# A minibinder for a PucR helix-turn-helix domain

The target, a PucR C-terminal helix-turn-helix domain-containing protein from Pseudomonas: MYDNAQDEQSWLPTNLEDARRIHRRVLGTLTDYDAQQGGQLQHTLLVFLQQNRSWQKAADRLNVHKQTLVYRIRRIEEISGRSLDPAEDVAVLWIALRAGQIARIME

The starting binder, 86 residues long: SHSKRSGRRSRDELKEEMLELQFEMLALVAKLLKNGKGNGKNDDDFKELQRAMDDFEKVAYDDQDEDALYRARKKLKKVLKKIRDA

The predicted pose of the binder on its target:
Amino acid sequence: MYDNAQDEQSWLPTNLEDARRIHRRVLGTLTDYDAQQGGQLQHTLLVFLQQNRSWQKAADRLNVHKQTLVYRIRRIEEISGRSLDPAEDVAVLWIALRAGQIARIME
Amino acid sequence: SHSKRSGRRSRDELKEEMLELQFEMLALVAKLLKNGKGNGKNDDDFKELQRAMDDFEKVAYDDQDEDALYRARKKLKKVLKKIRDA
């Protein structure tokens, strides 16, 4: 059983070191998978969330069929260990994505 | 005699405030996402916040002018307050 001490403070960064840590903890496996496989699952996740989880708008923006987006979202959920249904998981994924962007800009 | 400098201290203060604002933006986004999809106002607020974050990151990335950074910070605080109060 994983540690249940992961409440709001564990995934909402308050400084740059937190942002790096949270990005790695939440999305590190997804980032590594994309790097090794030449994939775009992290980008797909970002676009899906930017389109507020609209399947049609995200598929159009990514220029892929909806079936491809469905497959990619399943892979994202499997690799990240989080679902894109519960609002809390969605918030964690979004925060981790932006935390990584903030950390990279501030390098 | 010459003199200059000081801008380094002001720049450090701006960087710290920029980080604080970005983390405040993340907290607000978390609230919007937890309130759930299916509210047209939440969708509009989410888009407005995303644009504000993108604009802010653009100015922060360029980091060439402390006055520009200060103005961007002020604008961002305005957007955050507008959405937070709404």
């Amino acid at each position: 059983m994983y540690d249940n001490a992961q409440d709001e403070q564990s995934w909402l960064p308050t400084n740059l070191e937190d942002a790096r840590r949270i990005h790695r903890r939440v999305l590190g496996t997804l980032t590594d998978y994309d790097a090794q496989q030449g994939g775009q699952l992290q980008h797909t996740l970002l676009v899906f969330l930017q389109q507020n989880r609209s399947w049609q708008k995200a598929a159009d923006r990514l220029n892929v069929h909806k079936q491809t987006l469905v497959y990619r979202i399943r892979r994202i959920e499997e690799i990240s260990g989080r679902s894109l249904d519960p609002a809390e998981d969605v918030a964690v994924l979004w925060i981790a994505l932006r935390a990584g962007q903030i950390a990279r800009i501030m390098e | 005699s010459h003199s200059k400098r000081s801008g380094r201290r002001s720049r450090d203060e701006l960087k710290e405030e920029m980080l604080e604002l970005q983390f405040e933006m993340l907290a607000l986004v978390a609230k919007l996402l937890k309130n759930g999809k299916g509210n047209g106002k939440n969708d509009d607020d989410f888009k407005e916040l995303q644009r504000a974050m993108d604009d802010f990151e653009k100015v922060a990335y360029d980091d060439q002018d402390e006055d520009a950074l200060y103005r961007a910070r002020k604008k961002l605080k305005k957007v955050l307050k507008k959405i937070r109060d709404a």

The site centers on the target helix carrying Trp94, Ile95, Arg98 and Ile102, flanked by loops around Pro13 and Asn52. The binder meets it with helix 1, helix 2 and the loop between them. All structures and effects described here come from a structural model, so they are plausible predictions that no experiment has checked. Each candidate is made from the working design, the best so far, and compared with it. Mutations are always in the binder.

## Helix 1 and the target's hydrophobic face

What does Phe23Asn + Lys37Glu do? Phe23 rests on target Pro13, Thr14, Asn15, Ala19 and Ile102, while Lys37 hydrogen-bonds to the backbone of target Asn52. The candidate ranks far worse and is dropped. The model cannot place it reliably, so its contacts are unknown. Losing a broad aromatic surface could be responsible, as could reversing the loop's charge.

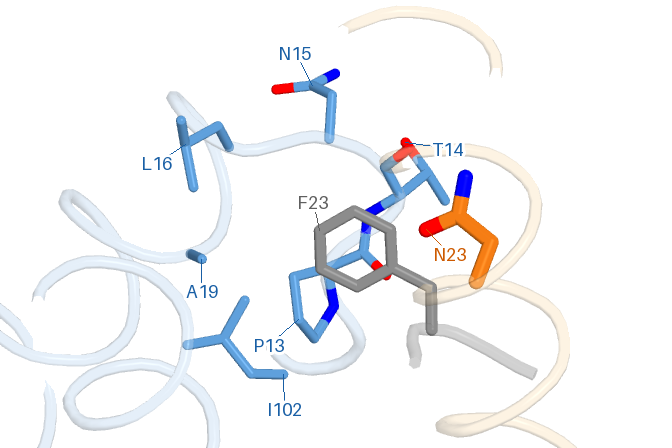
Phe23Asn laid onto the starting pose near target Pro13, Thr14, Asn15 and Ile102, with the old side chain gray, the new one orange and target residues blue. In every panel, a dashed line is a polar contact in that particular model; only those that persist from model to model count as bonds in the text.

How about Phe23Leu + Met53Val, where both replacements are hydrophobic? Phe23 covers the same patch, and Met53, on helix 2, lies against target Trp94 and Arg98. The calculation strongly disfavors this pair, so the starting design stays. Again no dependable pose emerges. Both new side chains are smaller, which suggests that hydrophobicity without sufficient reach is not enough at one or both positions.

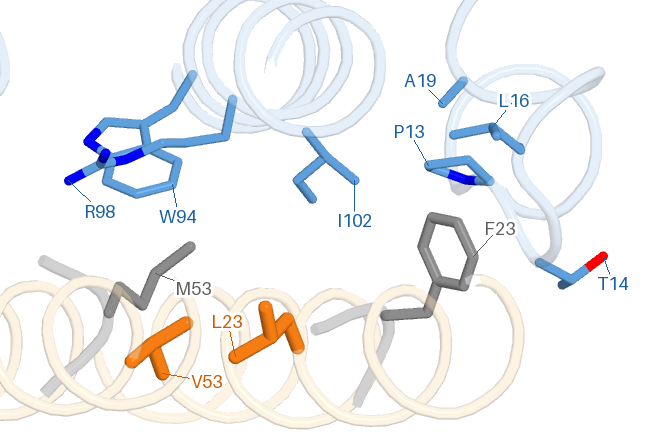
Phe23Leu + Met53Val laid onto the starting pose beside target Pro13, Trp94, Arg98 and Ile102.

What follows from Leu26Met + Val29Gly? Leu26 sits among target Pro13, Trp94, Ile95, Arg98 and Ile102, and Val29 leans on Trp94. The pair is predicted to improve binding greatly and becomes the working design. Met26 reaches target Leu12 and Ala99 and forms a backbone hydrogen bond with Trp94, which Gly29 only grazes. Binder Gln22 gains a hydrogen bond to target Arg98, and binder Ala27 meets target Leu12. Flexible methionine may fit the pocket better, and glycine may let the helix settle closer, but their contributions cannot be separated.

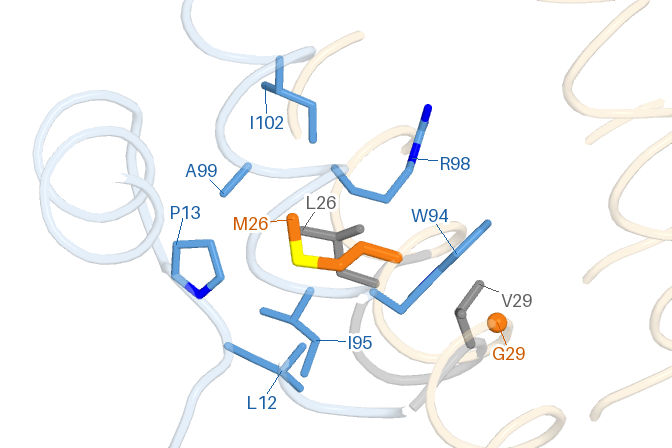
Leu26Met + Val29Gly among target Leu12, Pro13, Trp94, Ile95, Arg98 and Ala99.

How does Lys34Leu + Lys37Leu fare at the end of helix 1? Lys34 forms a salt bridge with target Glu8, and Lys37 now hydrogen-bonds to the backbone of target Arg53. This candidate ranks worse and is set aside. Leu34 lies against target Ala87, Glu88 and Ala91, and Leu37 against Arg53 and Ala87. That packing apparently fails to repay the lost polar bonds, which include binder Met26's backbone bond.

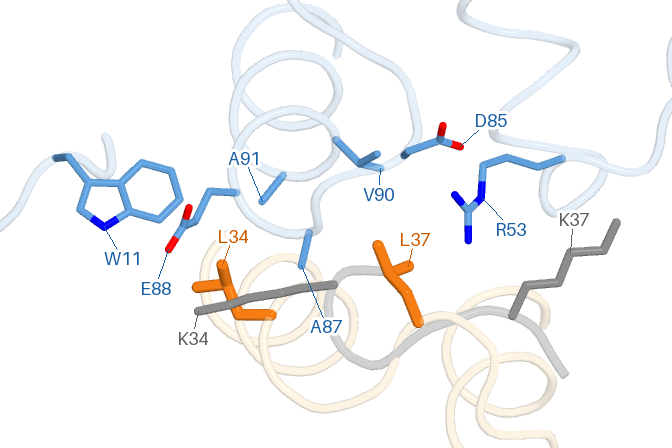
Leu34 and Leu37 from Lys34Leu + Lys37Leu, near target Arg53, Ala87, Glu88 and Ala91.

## Helix 2 and target Arg98

What happens with Asp54Ser + Glu57Leu? Asp54 has no stable contact in the working design, while Glu57 forms a salt bridge with target Arg98. The mutations are predicted to impair binding severely, and neither is kept. Leu57 settles on target Ile102 and Ile105, and Ser54 hardly reaches Arg98. Removing both negative charges near that arginine probably costs more than the new packing returns.

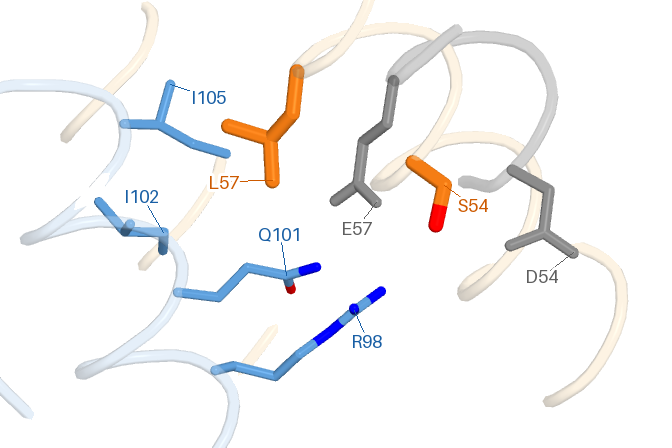
Asp54Ser + Glu57Leu beside target Arg98, Ile102 and Ile105.

And Gln50Asp + Glu57Leu, which moves an acid along the helix? Binder Gln50 touches the target's own Gln50, and Glu57 pairs with target Arg98. The calculation disfavors the change, leaving the working design in place. Asp50 does bridge to Arg98 and hydrogen-bond to target Gln50 and Trp94, while Leu57 again meets Ile102 and Ile105. However, binder Gln22 and Met26 lose their hydrogen bonds, so the relocated bridge may come at the expense of helix 1's fit.

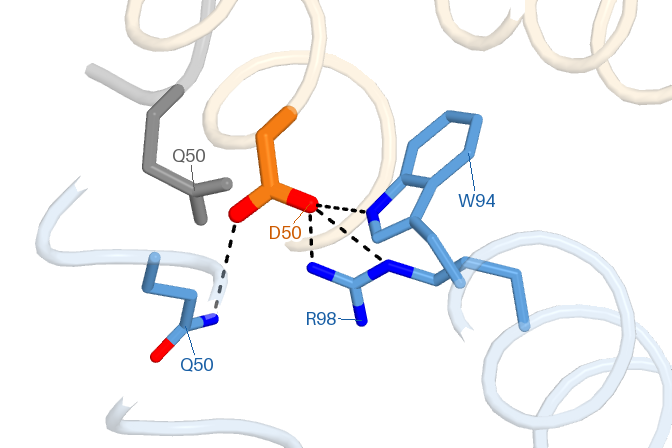
Gln50Asp with target Gln50, Trp94 and Arg98.

## The margins of the interface

Do Arg11Ile + Met25Ile matter? Arg11 has no lasting target contact, and Met25 only brushes target Trp94 and Arg98. The candidate ranks worse and is discarded. Ile11 remains out of contact and Ile25 just skims Trp94, so the direct contacts explain little. The hydrogen bonds of binder Gln22 and Met26 disappear again, perhaps because the branched isoleucines subtly alter the helix.

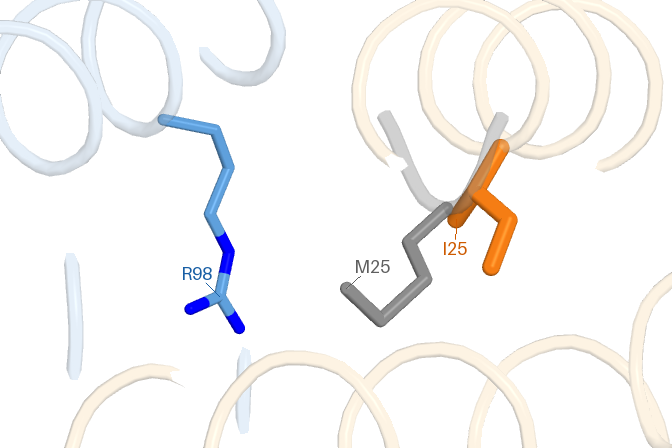
Met25Ile near target Arg98.

What do we expect of Lys15Tyr + Gln50Met? Lys15 makes glancing contact with target Leu16 and Met106, and binder Gln50 rests on target Gln50. The calculation favors this candidate, which becomes the working design. Tyr15 lies against target Met106 and hydrogen-bonds to its backbone, and binder Leu19 regains a contact with Met106 that it had at the start. Met50 touches target Trp94 as well as Gln50. Added nonpolar packing is a plausible cause, though either mutation could supply the gain.

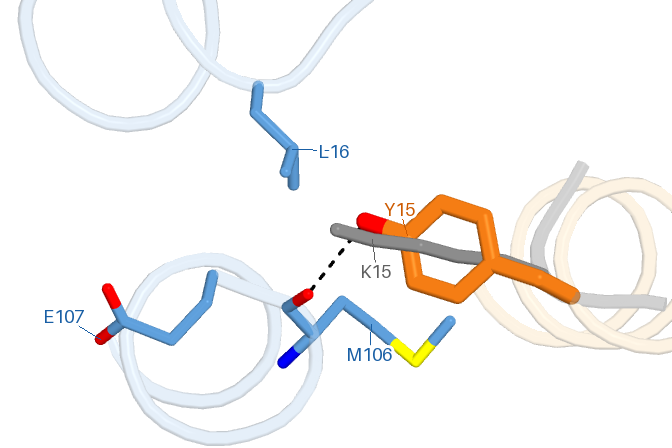
Lys15Tyr near target Leu16, Met106 and Glu107.

Where does Met53Val + Tyr61Lys lead? Met53 covers target Trp94 and Arg98, and Tyr61, in the loop after helix 2, rests on target Ile105. It ranks far worse, and both original residues stay. Val53 loses Trp94 and scarcely touches Arg98, while Lys61 finds no steady partner. Valine looks too short here, consistent with its earlier appearance, although both times it accompanies another mutation.

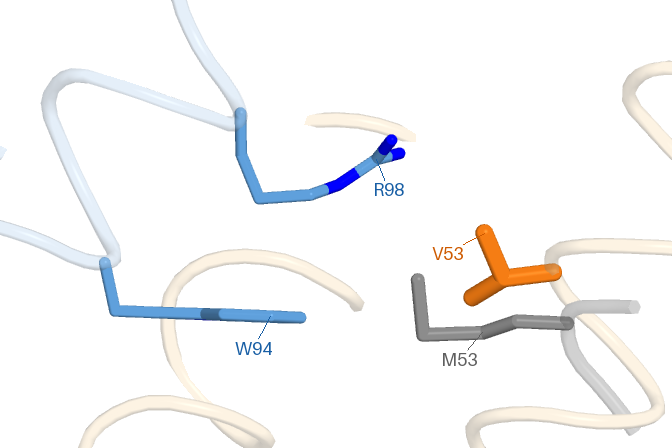
Met53Val beside target Trp94 and Arg98.

What about Gly7Glu + Glu16Gln, early in helix 1? Neither original residue has a steady contact with the target. The ranking is essentially unchanged, and the working design is retained. The replacements make no steady contacts either, which probably explains why they matter so little.

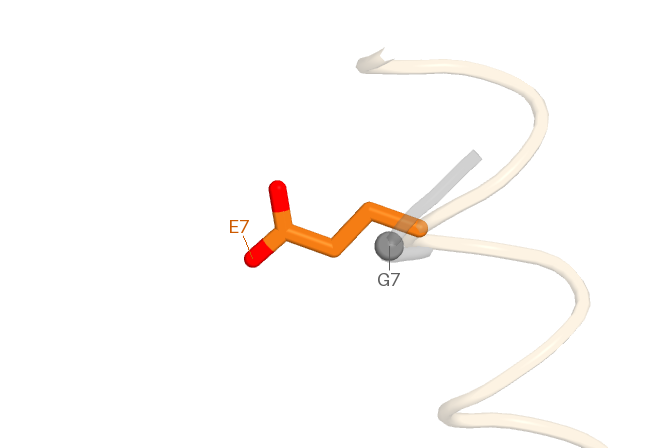
Gly7Glu, with no target residue close enough to be drawn.

## Around target Trp94 and the Arg53 loop

How does Met50Asp + Asp54Ser compare? Met50 lies on target Gln50 and Trp94, while Asp54 has no stable partner. The pair is predicted to impair binding and is not adopted. Asp50 again bonds to target Gln50, Trp94 and Arg98, and Ser54 hydrogen-bonds to Arg98. Meanwhile, binder Tyr15, Gln22 and Met26 lose their hydrogen bonds. Both candidates with Asp50 thus gain polar contacts locally and lose them along helix 1, suggesting an unhelpful shift in the pose.

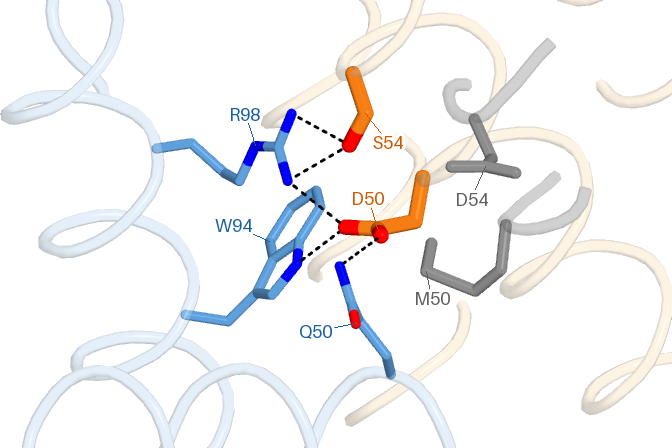
Met50Asp + Asp54Ser with target Gln50, Trp94 and Arg98.

What does Lys34Leu + Lys37Leu do now that Tyr15 and Met50 are present? Lys34 still pairs with target Glu8, and Lys37 touches target Asn52 and bonds to the Arg53 backbone. Once more the candidate ranks worse, so the lysines remain. Leu34 meets target Glu88 and Ala91, Leu37 meets Arg53, and binder Leu33 loses its backbone hydrogen bond with Arg53. The repeated result suggests that this edge prefers polar partners.

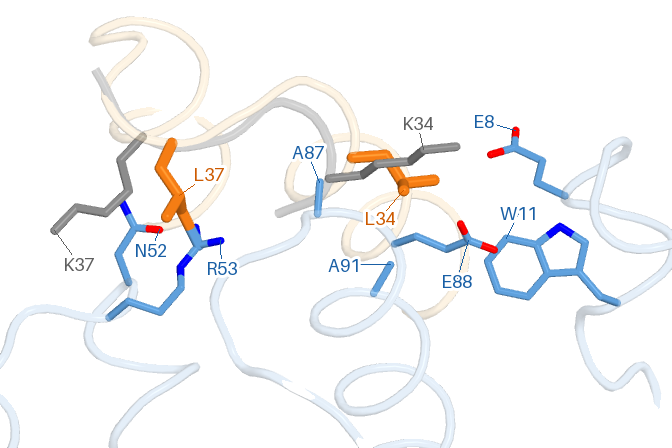
Lys34Leu + Lys37Leu near target Glu8, Asn52, Arg53, Glu88 and Ala91.

What is the effect of Leu33Lys + Met53Arg? Besides its backbone bond, Leu33 nestles against target Val90 and Trp94, and binder Met53 touches target Trp94 and Arg98. The calculation strongly disfavors the pair, and it is dropped. No trustworthy pose is found. Likely difficulties are burying a lysine against nonpolar residues and placing an arginine beside the target's positive Arg98.

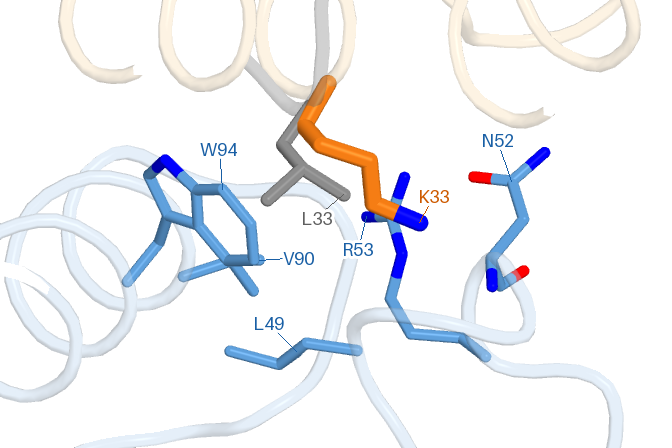
Leu33Lys laid onto the working design's pose near target Arg53, Val90 and Trp94.

And Ala30Gly + Leu33Phe, one side chain smaller and one larger? Ala30 touches target Ile95, and Leu33 sits against target Val90 and Trp94. This candidate ranks far worse and goes no further. Its placement is too uncertain to read contacts from. Phenylalanine may crowd the space beside Trp94, while glycine removes a packing methyl group and may loosen the helix.

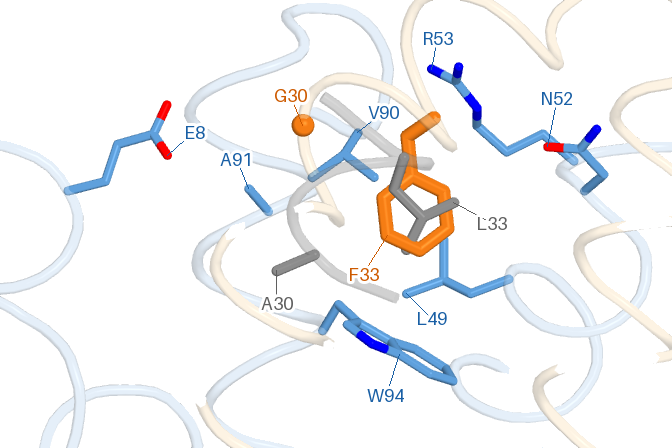
Ala30Gly + Leu33Phe near target Arg53, Val90, Ala91 and Trp94.

## The contacts with target Met106 and Gln50

What comes of Leu19Met + Met50Phe? Leu19 lies against target Leu16 and Met106, and Met50 against target Gln50 and Trp94. Binding is predicted to suffer greatly, so the working design stands. Both replacements touch the same residues as before, and the contacts do not explain the result. A rigid ring might fit poorly at position 50, but Met19 could equally be responsible.

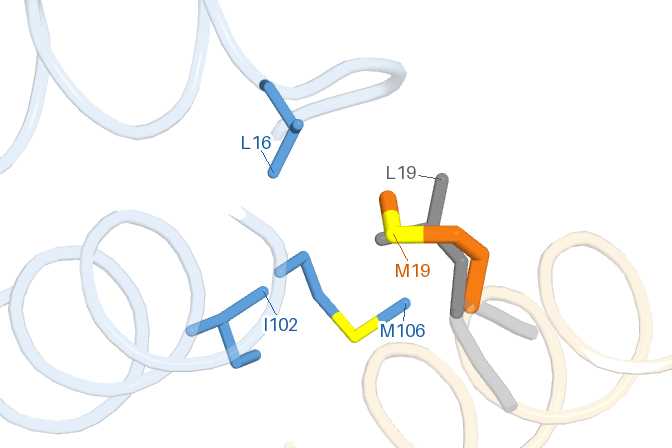
Leu19Met beside target Leu16, Ile102 and Met106.

How about Tyr15Asn + Met50Ile? Tyr15 rests on target Met106 and bonds to its backbone, while Met50 touches target Gln50 and Trp94. The candidate ranks about the same and does not replace the working design. Asn15 is nearly out of contact with Met106, whereas Ile50 keeps both of methionine's partners. Tyrosine's hydrogen bond may therefore be dispensable, unless isoleucine compensates for its loss.

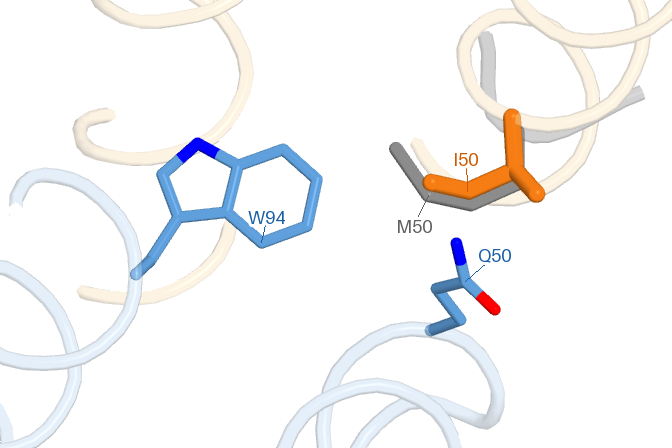
Met50Ile against target Gln50 and Trp94.

## What this target wants from a binder

The best design overall carries Lys15Tyr + Leu26Met + Val29Gly + Gln50Met. It ranks far better than the start, and its interface is predicted with confidence.

Its sequence: SHSKRSGRRSRDELYEEMLELQFEMMALGAKLLKNGKGNGKNDDDFKELMRAMDDFEKVAYDDQDEDALYRARKKLKKVLKKIRDA

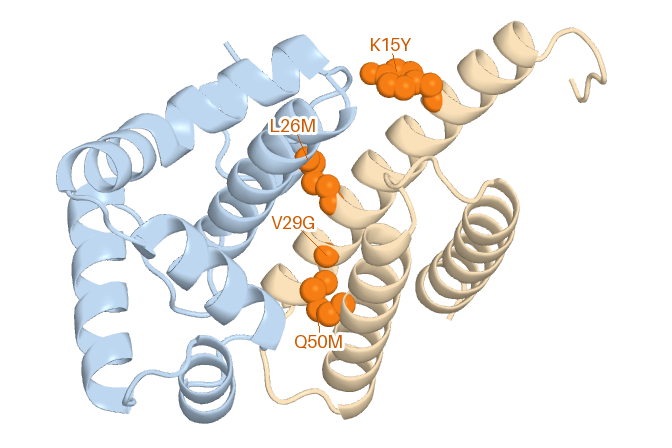
The final complex, with the target pale blue, the binder pale orange and the side chains that differ from the start as orange spheres.

Because the mutations come in pairs, preferences at single positions remain inferences. The predictions favor a closely fitted hydrophobic core on helix 1: aromatic Phe23 over the target's Pro13 loop, flexible Met26 reaching target Leu12, Ile95 and Ala99 with tiny Gly29 nearby, Ala30 on target Ile95, and Leu33 against target Val90 and Trp94. On helix 2 they favor long, uncharged Met53 and an aliphatic methionine or isoleucine at position 50, both against target Trp94. Binder Leu19 and Tyr61 extend the packing to target Met106 and Ile105, while Tyr15 appears more negotiable.

Around that core, the predictions favor keeping the polar partners: binder Gln22 and Glu57 for target Arg98, Lys34 for target Glu8, and Lys37 for the target's Arg53 backbone. They disfavor candidates that shrink positions 23 or 53, put positive charges at 33 and 53, introduce phenylalanine at 33 or 50, place aspartate at 50, or exchange the charged edge residues for leucine. New local contacts are worth seeking only if helix 1 keeps its modelled fit.